Mutations in a nanobody directed at a thioesterase domain-containing protein

The target was a thioesterase domain-containing protein from Burkholderiaceae.

Target sequence: MYRMNEPVSRPAPPDAVDDTPPDGFVRMATNGGFTAQLGTLYWHAERRAVGIRLGACHLNHLSIPHGGLLATLADTAIGIVLNRESGAKQQSVTAHLSLDYLNTARAGDWIEAQVDVDKMGARLHFATCRLMSGERCLLKANATFAVVRPR

Starting nanobody, numbered sequentially rather than by an antibody scheme: DVQLVESGGGLVQPGGSLRLSCAASGRTSRIIAMGWFRQAPGKEREFVVAIELVGFTYDAVSLEGRFTISRDNAKNTVYLQINSLRPEDTAVYYCASATEYSLRNYDRPEDIDYWGQGTLVTVSS

Predicted complex (target, then binder):
């Protein structure tokens, strides 16, 4: 039982020691571009989930996840899931993305972007995504993606 | 109707590198992903790496990034680059492909549609 006020001890920055994802995830790499700036992503096919370990580079000046980072993760996860649901034969682009930011997270937290495909039409795809850390829902997204015709 | 042919196996020294090739032929237009598995003596066939034709690559977390996959689009060929070889990397390496979507994971053997015959990699002790 503590009997005195200790100086507030800030946790050390997330150390690289525990970057192991939950069972069933594999590492996933992009061919560069904006998505590569998220760092290492992980993929779980049965859960249709994209995972990330939140690091210091993902935080804003308040030491919570940057809202743009979370938006990027949701958009990326939806795009990956829609691509896979089309059998990797169909490209699509974001036409609408709306987001509700619900809870915060900390460096070191494991975040899963869990995607539900609502409809895959001929020209428009509709999906939702929840960013989860344990039982906490950090963000809820609704999206419309437009199918890109091959050249 | 898809045939996969591996090449490039052989005997290598620990710490060395090796590049395996896998050429796909037949009805390759249905392939959505290609990859590599390996099977060491007395062990189950295990996932190594995979590449989707439209973007992402995947690798087994346990292999610590020593295995990379690349693709030659013009030749329907994928390559496995193995670096910092260790004796425990001794195995038969199998090329694998997934076709038309009904597969849930590339990292499970039961979800693979076509297999090559395998190429042996031996890392001398």

All structures and binding outcomes described here were computed, not measured.

The first variant had asparagine in place of the nanobody's Arg104, a CDR3 residue whose backbone hydrogen-bonded to the target's Arg84. The modelled interaction got much weaker, and the starting design remained the current lead. No reliable pose emerged. Loss of a backbone bond is not an obvious consequence of changing a side chain, so the effect may have been indirect.

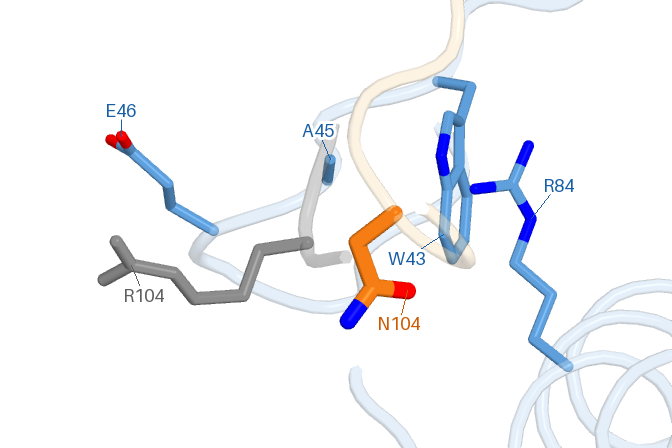
Asparagine in place of Arg104 near target Trp43, Ala45, Glu46 and Arg84, with the old side chain gray, the new one orange and target residues blue. In every panel, a dashed line is a polar contact in that particular model; the text counts only contacts that most of the models share.

In CDR2, valine was tried in place of Tyr58, which lay against the target's Val26, Met28 and Trp43. This was computed to be strongly unfavorable, and the nanobody could not be placed with confidence. Valine was probably too small to cover that hydrophobic patch.

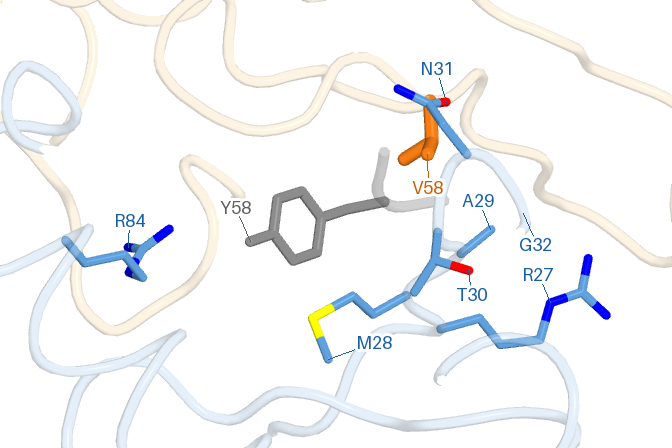
Valine in place of Tyr58, overlaid on the earlier pose near target Arg27, Met28 and Arg84.

A CDR3 variant combined glutamate in place of Tyr106, which packed against target Arg84, with tyrosine in place of Arg108, which formed a salt bridge with target Glu46. The modelled interaction weakened, leaving the pose uncertain. Losing either the ring or the charge pair could have been responsible.

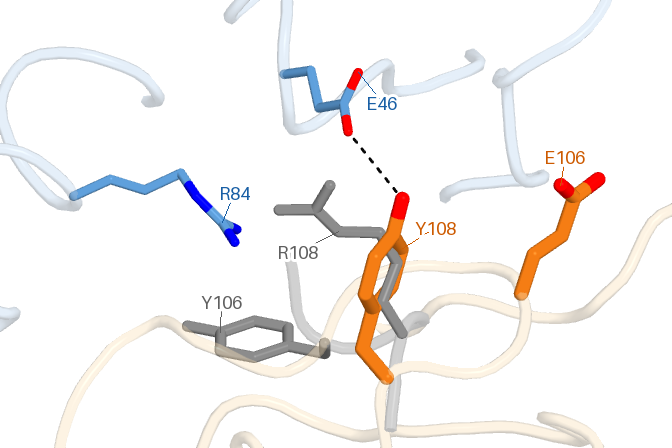
Glutamate in place of Tyr106 and tyrosine in place of Arg108, with target Glu46 and Arg84.

Aspartate in place of Glu52, the CDR2 salt-bridge partner of target Arg84, was paired with phenylalanine in place of Tyr106, which rested on the same arginine. The pair was computed to be unfavorable and gave no dependable pose. Aspartate kept the charge but may have lacked the reach, although the missing tyrosine hydroxyl could also have mattered.

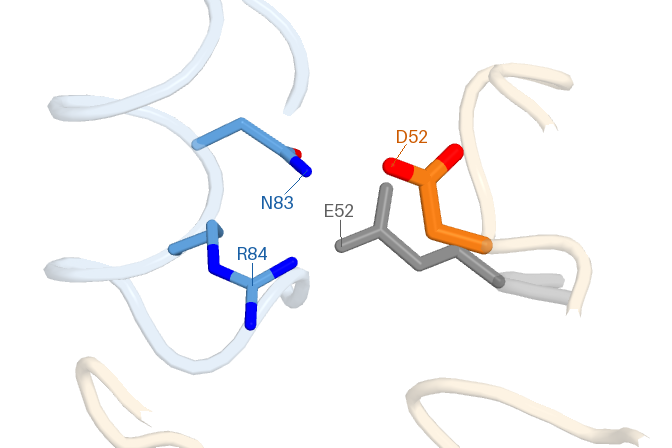
Aspartate in place of Glu52, with target Asn83 and Arg84.

Another variant had proline in place of Val54, which grazed the target's Asn83, Ala88 and Gln91, and valine in place of Tyr101, which packed against its Gly87. The modelled interaction was essentially unchanged, and neither mutation was kept. Pro54 only brushed target Gln91, and Val101 only brushed target Gly87, suggesting that these contacts contributed little.

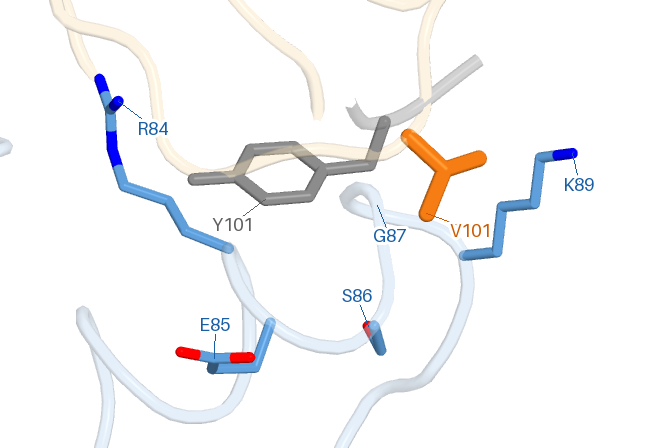
Valine in place of Tyr101, beside the target segment from Arg84 to Gly87 and Lys89.

Methionine in place of Thr57 was combined with asparagine in place of Asp59. Both original CDR2 residues made backbone-to-backbone hydrogen bonds, to target Ala29 and Arg27 respectively, and Asp59 also packed and formed a salt bridge with that arginine. The modelled interaction became far weaker, with no trustworthy pose. Removing the charge was a plausible cause, but it was not tested alone.

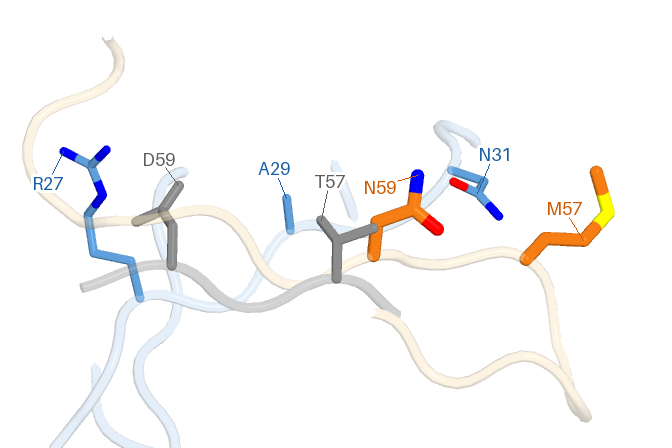
Methionine in place of Thr57 and asparagine in place of Asp59, overlaid on the earlier pose with target Arg27, Ala29 and Asn31.

Tyrosine was then put in place of Asn105, a CDR3 residue that touched target Ala45 and hydrogen-bonded to its backbone. The mutation was computed to be unfavorable, and its contacts could not be established. A bulky ring probably could not reproduce the bond made by the compact amide.

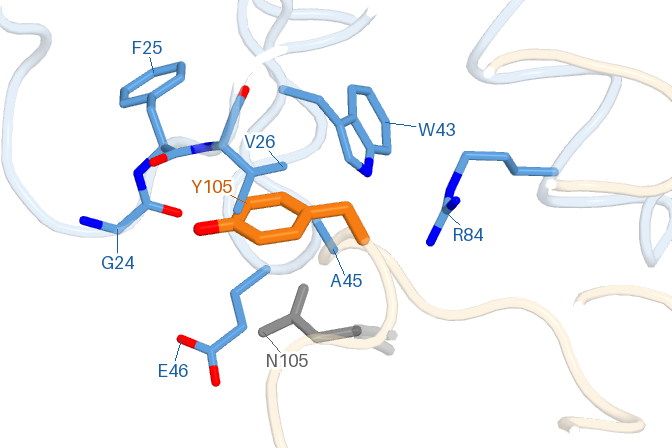
Tyrosine in place of Asn105, overlaid on the earlier pose near target Val26, Trp43 and Ala45.

Tyrosine in place of Ile32, a CDR1 residue in marginal contact with target Gly87, accompanied asparagine in place of Arg104, whose backbone bonded to target Arg84. The modelled interaction was weaker than in the current lead. The drop was smaller than with Asn104 alone, but the pose remained unsettled and offered no explanation.

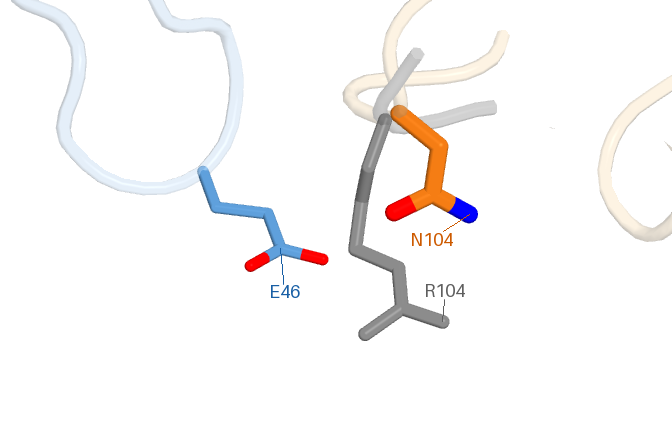
Asparagine in place of Arg104, with target Glu46.

Aspartate in place of Glu52 was tested again, now with histidine in place of Tyr106, altering the same salt bridge and packing at target Arg84. This combination was computed to be highly unfavorable and yielded no clear pose. It fared worse than the phenylalanine version, perhaps because histidine offered the arginine a smaller, more polar ring.

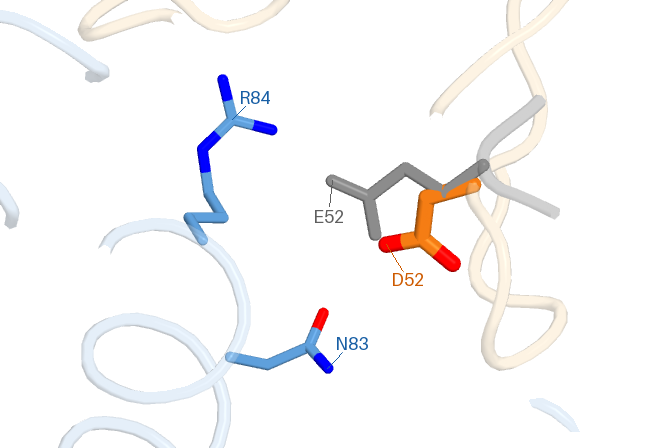
Aspartate in place of Glu52, next to target Asn83 and Arg84.

The next variant carried glutamate in place of Ser29, a CDR1 residue without a persistent target contact, and valine in place of Asp107, which packed against target Val26. The computed interaction stayed about the same, so the current lead was retained. Glu29 made no steady contact, and Val107 still met target Val26, suggesting that this packing needed no charge. The nanobody's Ile32 and Glu100 gained packing on target Ala88 and Lys89, while Tyr101 lost its packing on target Gly87.

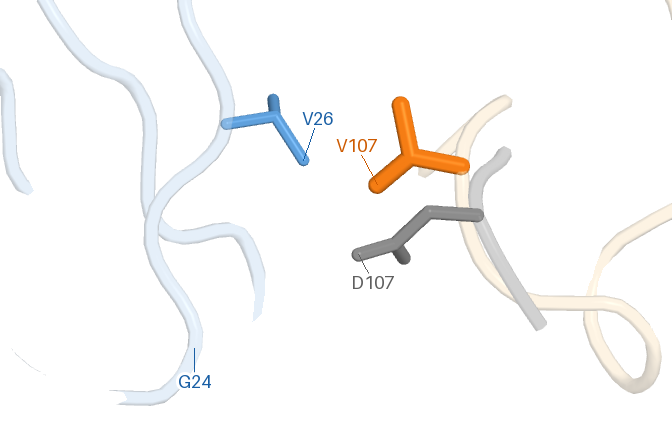
Valine in place of Asp107, with target Gly24 and Val26.

Phenylalanine was tried in place of Arg104, the residue bonded through its backbone to target Arg84. The modelled interaction got weaker, and the complex was poorly defined. Since neither an amide nor an aromatic ring had substituted well, arginine's charge or flexible length may have been useful near the acidic target residue Glu46.

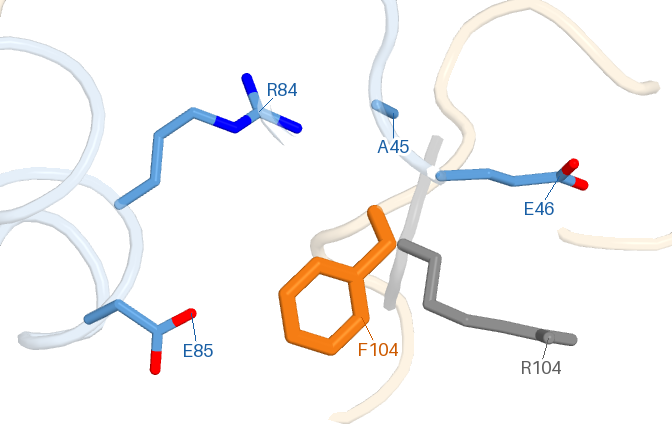
Phenylalanine in place of Arg104, with target Ala45, Glu46, Arg84 and Glu85.

Glutamine in place of Glu52 changed the salt-bridge partner of target Arg84 to a neutral residue of similar size. On its own, this was computed to be very unfavorable, and no convincing pose was found. The result pointed to a need for the negative charge, while the aspartate variants hinted that length mattered too.

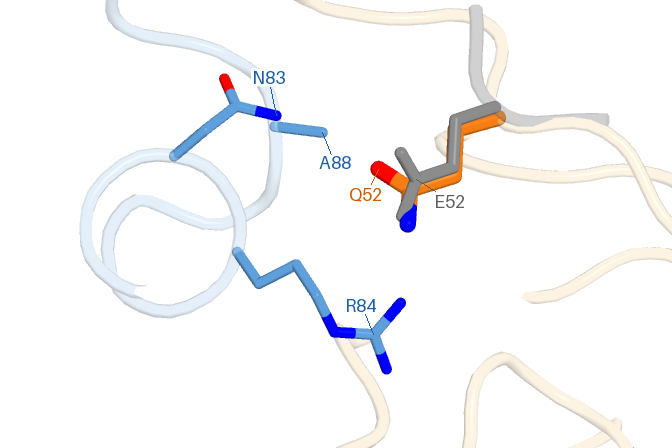
Glutamine in place of Glu52, overlaid on the earlier pose with target Asn83, Arg84 and Ala88.

Aspartate was placed in the position of Asn105, which hydrogen-bonded to the backbone of target Ala45. The modelled interaction weakened sharply, and the nanobody's placement became uncertain. Aspartate matches asparagine in size but lacks its hydrogen-bond donor, and it may also have been repelled by target Glu46. Together with the tyrosine result, this suggested a site suited to a small neutral amide.

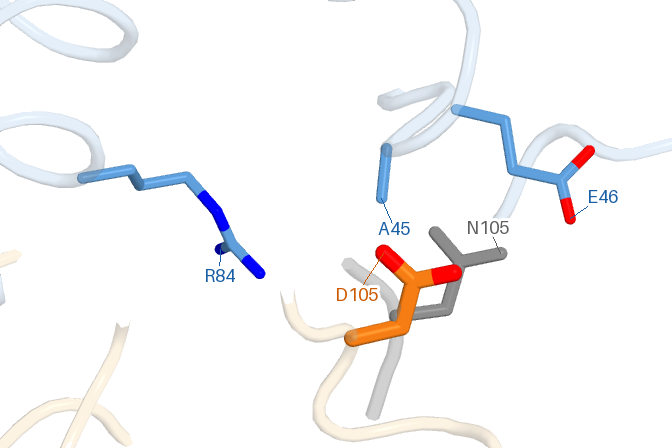
Aspartate in place of Asn105, with target Ala45, Glu46 and Arg84.

One variant had glutamine in place of both Phe56, which packed against the target's Met28, Thr30 and Ile80, and Thr57, which paired with the backbone of its Ala29. These CDR2 mutations were computed to be unfavorable and produced no reliable pose. A polar amide probably suited the largely hydrophobic surface less well than a ring, though the two effects could not be separated.

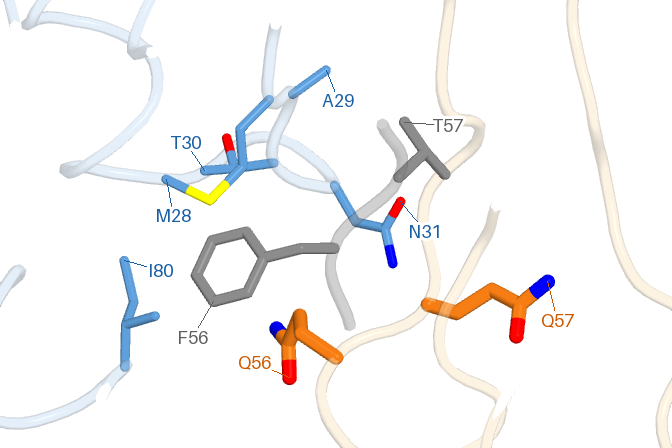
Glutamine in place of Phe56 and Thr57, overlaid on the earlier pose with target Met28, Ala29, Thr30 and Ile80.

Methionine in place of Gly55, whose backbone hydrogen-bonded to target Asn31, was joined by asparagine in place of Asp59, the partner of target Arg27. The modelled interaction got much weaker, again without a well-defined pose. Both variants containing Asn59 had thus suffered large losses, consistent with an important salt bridge, although replacing glycine might also have strained the loop.

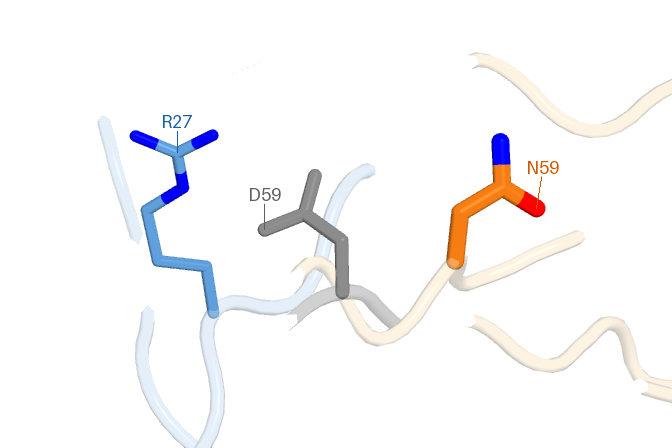
Asparagine in place of Asp59, with target Arg27.

Tyrosine in place of Phe56, the ring against target Met28, Thr30 and Ile80, was combined with glutamine in place of Leu103, a CDR3 residue with no lasting target contact. The modelled interaction got stronger, and this variant became the current lead with both mutations. Tyr56 touched the same target residues as before, and Gln103 made no steady contact, so the contacts did not explain the gain.

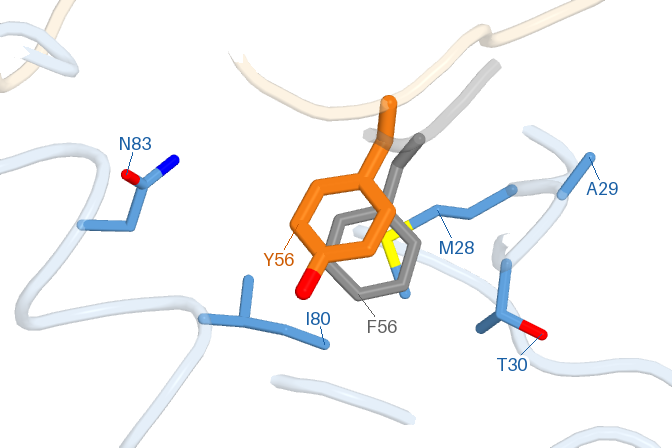
Tyrosine in place of Phe56, with target Met28, Thr30, Ile80 and Asn83.

On this background, phenylalanine was restored in place of Tyr56, which packed against target Met28, Thr30 and Ile80. The reversion was computed to be strongly favorable and became the current lead. The pose shifted, with Phe56 now against target Trp43 and Ile80, a hydrophobic setting that probably suited a ring without a hydroxyl. In CDR3, the backbone of Ser102 gained a hydrogen bond to target Arg84, Gln103 made a backbone-to-backbone bond with target Glu46, and Arg104 packed against that glutamate. Framework residue Phe47 lost its packing on target Val26, and Tyr58 lost its packing on target Met28 and a hydrogen bond to target Arg84.

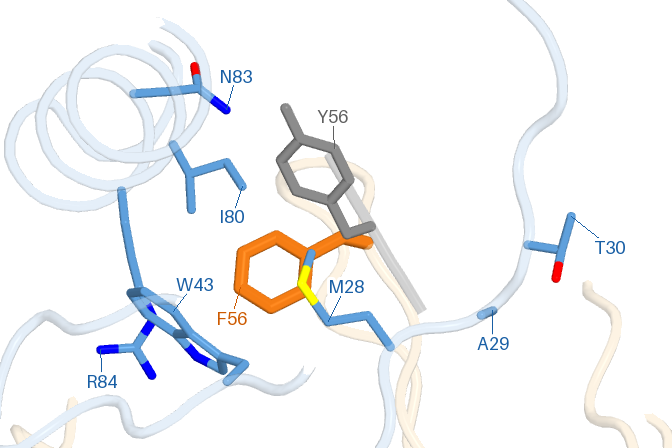
Phenylalanine in place of Tyr56, with target Met28, Thr30, Trp43 and Ile80.

This variant was the best overall, with a modelled interaction far stronger than at the start and a moderately confident interface. It differed from the starting design only by glutamine in place of Leu103, which isolated that mutation as the source of the gain. Because the new bond at that position involved the backbone, glutamine may have helped by changing how CDR3 settled.

Final sequence: DVQLVESGGGLVQPGGSLRLSCAASGRTSRIIAMGWFRQAPGKEREFVVAIELVGFTYDAVSLEGRFTISRDNAKNTVYLQINSLRPEDTAVYYCASATEYSQRNYDRPEDIDYWGQGTLVTVSS

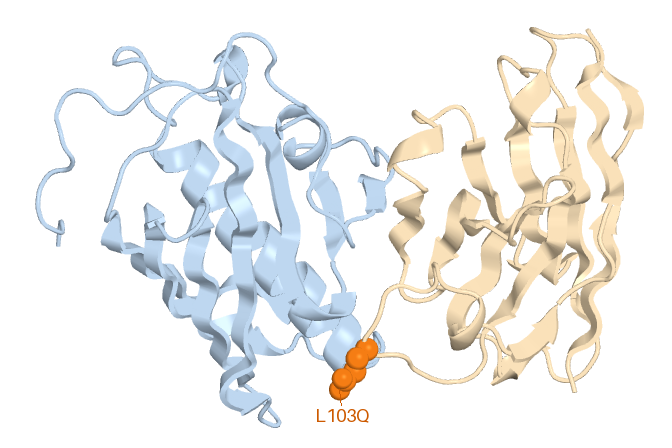
The final complex, with the target pale blue, the nanobody pale orange and the side chain that differs from the start as orange spheres.

Overall, the predictions favored acidic residues facing the target's arginines: Glu52 for Arg84 and, less directly shown, Asp59 for Arg27. They favored the aromatic Phe56 and Tyr58 over the hydrophobic target surface of Val26, Trp43 and Ile80. The backbones of nanobody residues 57 and 59 paired with target Ala29 and Arg27, while framework residue Val61 packed against target Pro21, Val26 and Tyr42. In CDR3 the predictions preferred glutamine at 103, arginine at 104 and asparagine at 105, the last finally hydrogen-bonding to the backbone of target Gly24, Trp43 and Ala45. Positions 29, 54, 101 and 107 appeared tolerant of the changes tried. The models argued against neutralizing the acidic anchors, shrinking Tyr58, adding a hydroxyl at 56, replacing Arg104, or introducing bulk or negative charge at 105.